Minibinder mutations against a Cupin 2 conserved barrel domain-containing protein

Target sequence, possibly a single domain of this bacterial protein: MLEIIRIPQGKVFIKQTSAGTSEGLLSLDPGQEISGHNKPIFEELEQLRGESIIRIYEETSVIMEKKLMPGDKYTIPMNKTHTHLNPLDSPSVLMWKFHGNAMDIINLLRINYGQ

Starting minibinder, 94 residues: MKERVIPLNFLQAAELLDLIYEGANKSPKLKKFFRKEYKKIKGDENEKGKIVFNVEVVRAFIKLLAKEADPEYAKELEKVLERLIEESEKEAKQ

The predicted pose of the binder on its target:
Amino acid sequence: MLEIIRIPQGKVFIKQTSAGTSEGLLSLDPGQEISGHNKPIFEELEQLRGESIIRIYEETSVIMEKKLMPGDKYTIPMNKTHTHLNPLDSPSVLMWKFHGNAMDIINLLRINYGQ
Amino acid sequence: MKERVIPLNFLQAAELLDLIYEGANKSPKLKKFFRKEYKKIKGDENEKGKIVFNVEVVRAFIKLLAKEADPEYAKELEKVLERLIEESEKEAKQ
Repeated sequence: MLEIIRIPQGKVFIKQTSAGTSEGLLSLDPGQEISGHNKPIFEELEQLRGESIIRIYEETSVIMEKKLMPGDKYTIPMNKTHTHLNPLDSPSVLMWKFHGNAMDIINLLRINYGQ
Repeated sequence: MKERVIPLNFLQAAELLDLIYEGANKSPKLKKFFRKEYKKIKGDENEKGKIVFNVEVVRAFIKLLAKEADPEYAKELEKVLERLIEESEKEAKQ
């Protein structure tokens, strides 16, 4: 069942969630940046509209930066701190898919920002 | 009219839900309608990965929105609904 959660940086849509997989969209408002998770689960991304800049950190240093254009895909390394940035003046929409149990991450969004 | 549903892809469904959700925040009556009818407004994903919306419930929401809060927004939401219905029907023919 499709769910929308509004956050300060934009919107999170949840298409489905289970103990094995979860998927949805992240819509970032212009110029917004949001921290991703740091859990030991794989996250696949596909840019659908606009652009995203993904930054991977070790401690406080950026060790990798990847720009996603519409149609681009990217897999975030497990256990790495990362951020998502919308560099444009229009909304950025990407699809996310977690491989593994991400229900605690999603439930925190529901608790903190749920309708 | 019999219960009519439209299957939408993920981007289409997100656009429609976002606009409905924003409309619901325009008044307590609309928010109550949204919370009560939420599961009827949108269904579960079908076998082809499409998200199914109940057109009649969405139209009822649009009528309430026009009456209680924001007729110009309701007019724009109706245009979006009709565009998405048309897009869904074209995709079904391909």

The site lay mostly on the target's strands, where hydrophobic I4, F13, L25, L48 and V93 sat among positively charged R6, K11, K15 and R49. It extended to the target's loop residues M1, L2 and Q115. All structures and outcomes here were computed, not measured in an assay.

Helix 1 of the starting binder made most of the contacts, through F10, L11, A14, L17, D18, Y21 and E22. On helix 2, Y38 and K42 met the target's N-terminus, while E45 on strand 2 paired with target K15. Each candidate was made from and compared with the baseline, the best design up to that point. Residues below belong to the binder unless marked as the target's.

Candidate 1. Scored K39Y with D44R. Predicted verdict: neutral. K39 on helix 2 had no stable contact, whereas tyrosine rested against target M1. On strand 2, D44 had grazed that same methionine, and arginine found no lasting partner. K42 also lost its packing against target L2, so small gains and losses may have cancelled. The starting design remained the baseline.

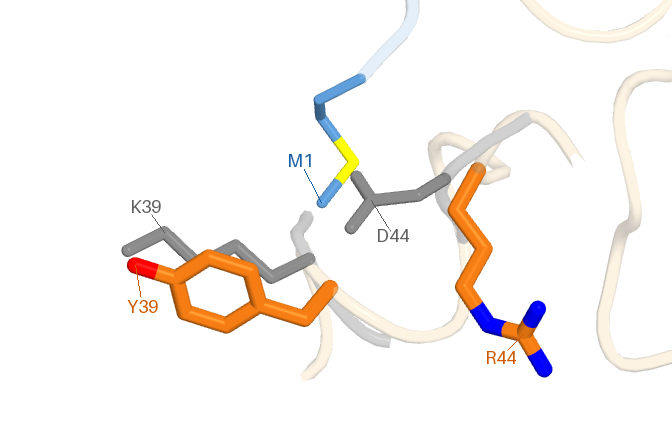
K39Y and D44R near target M1, with old side chains in gray, new ones in orange and target residues in blue. The close-ups each come from a single predicted structure, whose polar contacts are dashed; the text counts only contacts that most of the models share.

Candidate 2. E22M with Y38W amounted to a downgrade in predicted binding. E22 on helix 1 had formed a salt bridge with target R6, while Y38 had lain against target M1 and hydrogen-bonded to the backbone of target L2. The variant could not be placed reliably, leaving its contacts unknown. Either the lost charge or the bulkier ring could have been responsible, and neither mutation was kept.

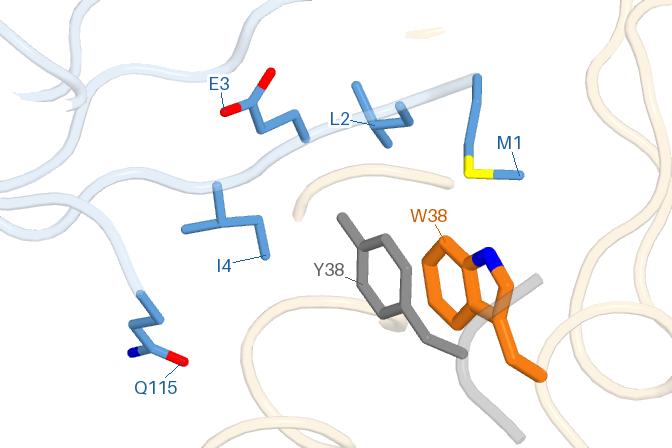
Y38W with target M1, L2, E3, I4 and Q115.

Candidate 3. The D18S and K39A variant's modelled grip on the target was looser than before. D18 had formed salt bridges with target R6 and K11, a backbone hydrogen bond to R6, and packing contacts with target I4, K11 and F13. No dependable pose emerged for the variant. Since K39 had lacked a steady partner, removal of the D18 carboxylate seemed the likelier cause. The baseline stood.

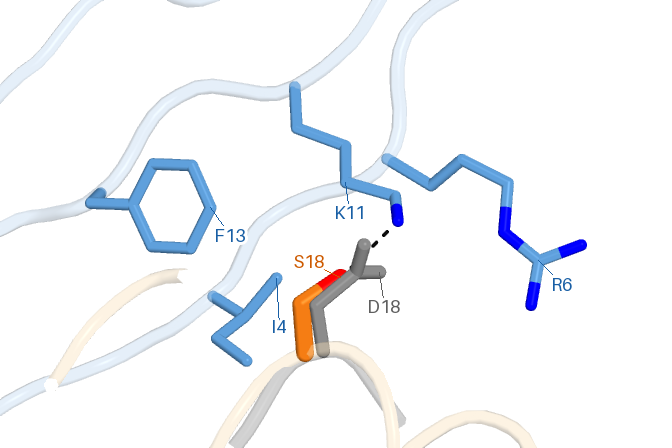
D18S with target I4, R6, K11 and F13.

Candidate 4. As far as predicted binding went, F10L with Y21D was highly beneficial. Leucine kept the phenylalanine's contacts with target K15, G24 and L25 but gave up target L2 and F13. Y21 had leaned on target I4, R6 and Q115; aspartate retained I4 and formed a salt bridge with R6, whose bridge to E22 disappeared. An acid at position 21 may have been better placed to meet the arginine, and leucine may have fitted its patch more easily, but the effects were not separated. Both mutations entered the baseline.

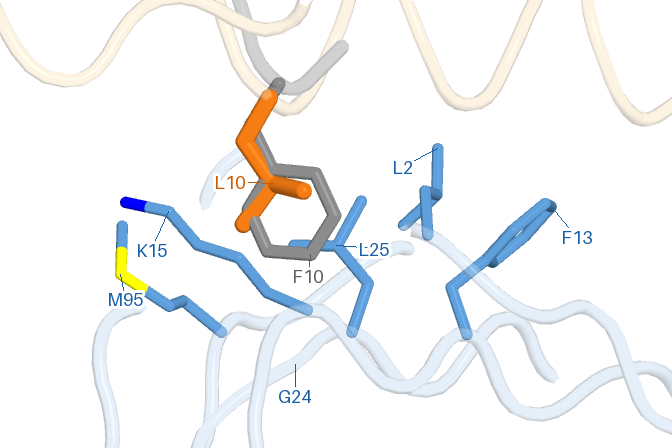
F10L with target L2, F13, K15, G24, L25 and M95.

Candidate 5. Scored D21A with R35V. Predicted verdict: loss. Alanine only brushed target I4 and R6, where aspartate had supplied packing and a salt bridge. On helix 2, valine lost the faint contact between R35 and target Q115. The missing salt bridge was the more plausible explanation, and the pair was dropped.

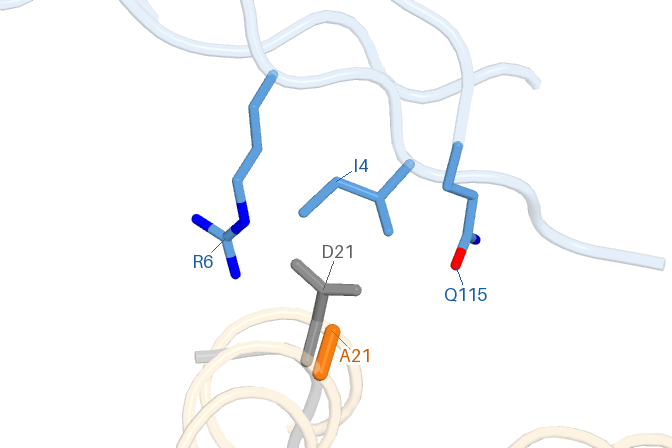
D21A with target I4, R6 and Q115.

Candidate 6. A14H with Y38R came out as a large downgrade in computed binding. A14 had sat against target F13, and Y38 had engaged target M1 and the L2 backbone. The variant had no trustworthy placement. Histidine may have been too large for a space occupied by a methyl group, although the arginine could also have contributed. The baseline was unchanged.

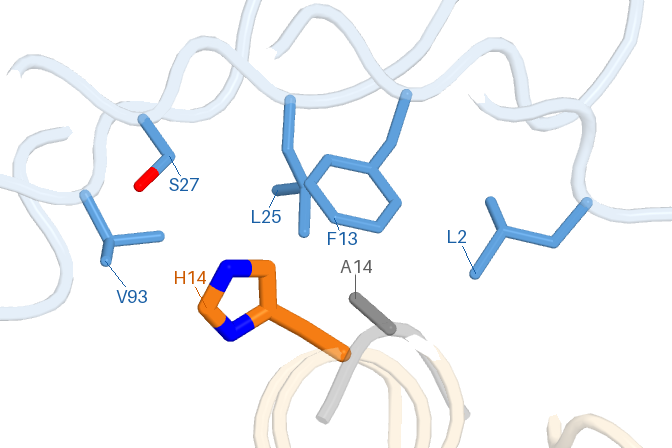
A14H with target L2, F13, L25, S27 and V93.

Candidate 7. The L11E and N25K variant's predicted grip was about as tight as before. In the baseline, L11 rested against target R49, and glutamate turned that contact into a salt bridge. Farther along helix 1, lysine put a positive charge near target R6, which N25 had only skimmed, and E22 regained its bridge to R6. The new attractions may have been offset by repulsion. Neither mutation was carried forward.

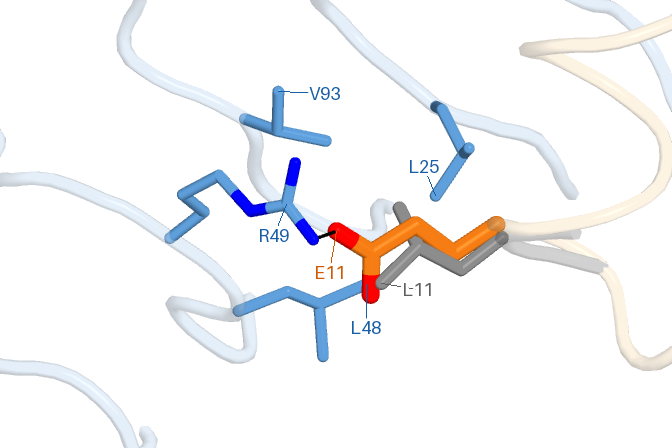
L11E with target L25, L48, R49 and V93.

Candidate 8. For modelled binding, E37K with Y38F was neutral. Position 37 on helix 2 had no steady contact with either charge. Phenylalanine, lacking the tyrosine hydroxyl, lost the hydrogen bond to target L2 and also left target M1. Nearby, I41 gained a backbone-to-backbone hydrogen bond with target L2, and K40 replaced K42 against target M1 while approaching the like-charged target R110. L11 came off target R49, and D18 off target I4. The rearrangement apparently compensated for the losses, and the baseline stayed.

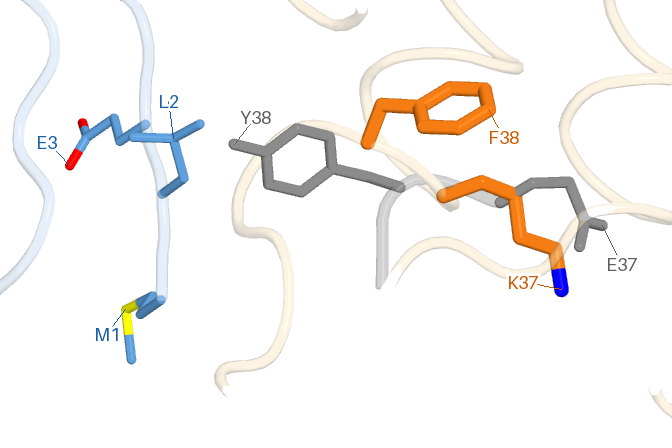
Y38F and E37K with target M1, L2 and E3.

Candidate 9. Scored L17F with I51A. Predicted verdict: a large loss. L17 had touched target L2, E3 and I4, and phenylalanine kept only L2 and I4. Shortening I51 on strand 3 removed its contact with target L2. D18 and E45 lost packing against target I4 and K15 respectively, though L11 gained target V93. Both aliphatic side chains may have helped seat target L2, but their shares were unresolved. The mutations were discarded.

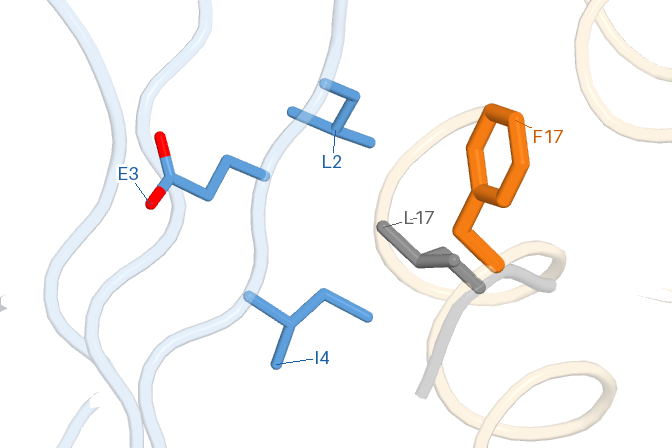
L17F with target L2, E3 and I4.

Candidate 10. D18E with E45Y was a downgrade in expected binding. Glutamate, one methylene longer, preserved most of the D18 contacts but lost the salt bridge to target R6. Tyrosine at 45 lay against target M1 and K15 and hydrogen-bonded to the K15 backbone, but lacked the charge to bridge to that lysine. The added contacts seemingly could not make up for the lost charge pairing, and the baseline was retained.

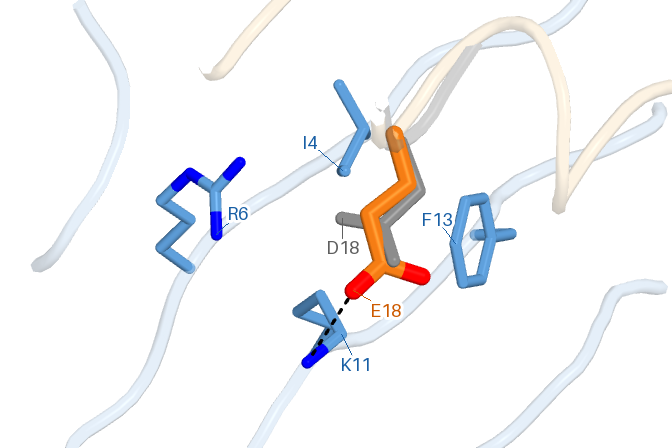
D18E with target I4, R6, K11 and F13.

Candidate 11. The L11Y and A13V variant's computed grip was far looser than before. L11 had contacted target R49, and A13, also on helix 1, had just reached target L2. With no reliable pose, the contacts could not explain the result. Both replacements added bulk, and valine suits helices less well than alanine, so crowding or a less stable helix was possible. Neither was kept.

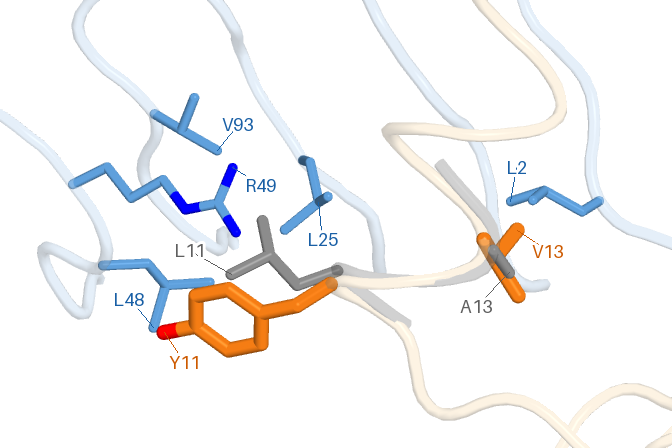
L11Y and A13V, laid onto the earlier design's pose, with target L2, L25, L48, R49 and V93.

Candidate 12. As far as predicted binding went, L10D with L11E was strongly detrimental. L10 had covered target K15, G24 and L25, and L11 had met target R49; the variant could not be positioned with confidence. Because L11E had been tolerated in candidate 7, L10D was the likelier cause. Aspartate there would presumably have forced a charge into a snug, largely nonpolar contact. The baseline held.

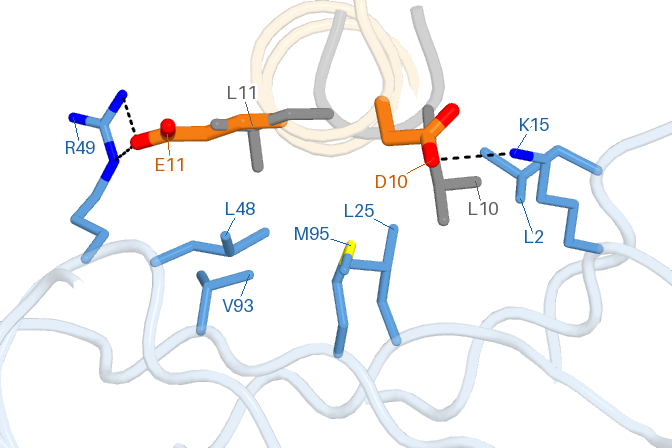
L10D and L11E with target L2, K15, L25, L48, R49, V93 and M95.

Candidate 13. Scored E15R with D18W. Predicted verdict: a large loss. E15 on helix 1 had lightly touched target R49, and arginine made no stable contact. Tryptophan lay against target K11, F13 and S27 but gave up the aspartate's salt bridges, its backbone hydrogen bond and its contact with target I4. As in candidate 3, losing the acid probably mattered most. Both mutations were set aside.

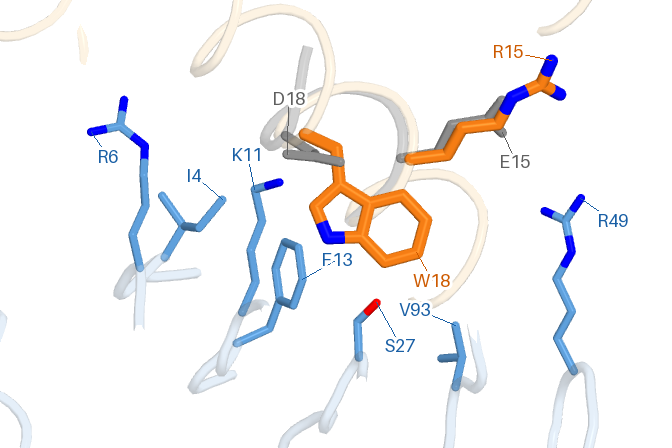
D18W and E15R with target I4, R6, K11, F13, S27, R49 and V93.

Candidate 14. Y38K with K42R amounted to an upgrade in predicted binding. Lysine stayed against target M1 without the tyrosine's hydrogen bond to target L2. K42 had packed against target M1 and L2; arginine kept M1 and instead made a backbone-to-backbone hydrogen bond with L2. Since that bond used main-chain atoms, the new side chains may have helped indirectly, by letting the two backbones align. The pair joined the baseline.

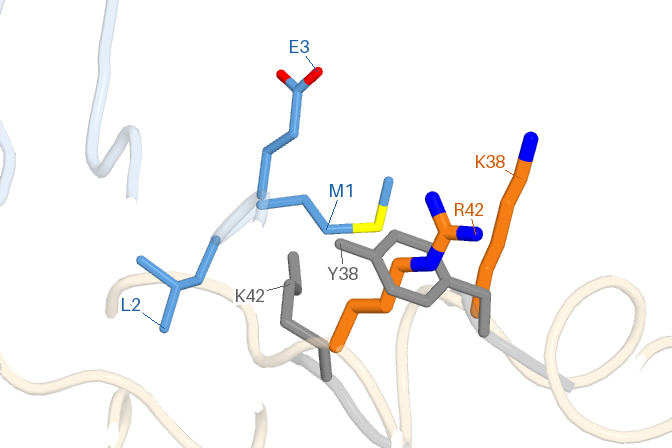
K42R and Y38K with target M1, L2 and E3.

Candidate 15. The D18Y and K31L variant's modelled grip was much looser than before. Tyrosine contacted target K11, F13 and S27 and hydrogen-bonded to target D29, but lost the aspartate's salt bridges, backbone hydrogen bond and packing against target I4. On helix 2, leucine lost the glancing contact of K31 with target Q115. Elsewhere, L11 reached target V93, L17 reached target F13, and E15 bridged to target R49. These additions apparently could not replace the D18 network, and the baseline remained.

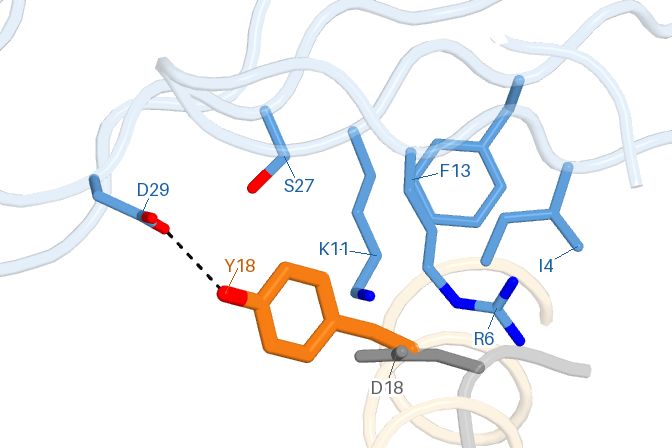
D18Y with target I4, R6, K11, F13, S27 and D29.

Candidate 16. For computed binding, D21Y with K31S was detrimental. The restored tyrosine rested on target I4 and R6 without a salt bridge, and serine lost the marginal contact with target Q115. Together with candidate 5, this suggested that charge mattered more than bulk at position 21, although each test included a second mutation. Neither change was adopted.

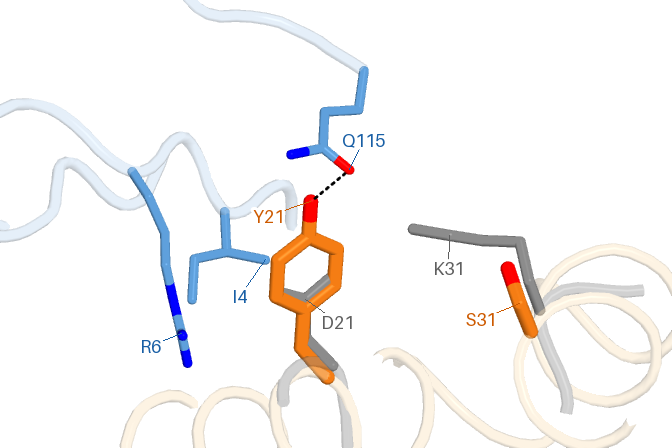
D21Y and K31S with target I4, R6 and Q115.

The best design overall was candidate 14, which carried F10L, Y21D, Y38K and K42R. It was predicted to bind far better than the start, with a confidently modelled interface.

Final sequence: MKERVIPLNLLQAAELLDLIDEGANKSPKLKKFFRKEKKKIRGDENEKGKIVFNVEVVRAFIKLLAKEADPEYAKELEKVLERLIEESEKEAKQ

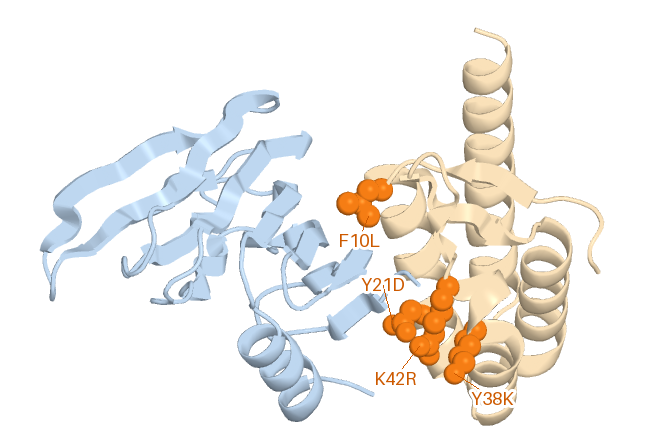
The final complex, with the target in pale blue, the binder in pale orange and side chains that differ from the start as orange spheres.

The predictions favored short acids at binder positions 18 and 21, with D18 bridging target R6 and K11, and D21 also bridging R6. E45 supplied another charge pair, with target K15. For packing, they favored modest aliphatic side chains: L10 against target K15, G24 and L25, A14 against target F13, L17 against target L2 and I4, and I51 against target L2. At the target's N-terminus, they favored K38 and R42 together against M1, with the backbones of R42 and G43 hydrogen-bonded to target L2. Position 11 accepted leucine or glutamate beside target R49.

Because all mutations came in pairs, each single-position preference remained an inference. On that basis, the predictions argued against replacing D18, even with glutamate, removing the acid at 21 or 45, putting an acid at 10, adding bulk at 11, 13, 14 or 17, and shortening I51.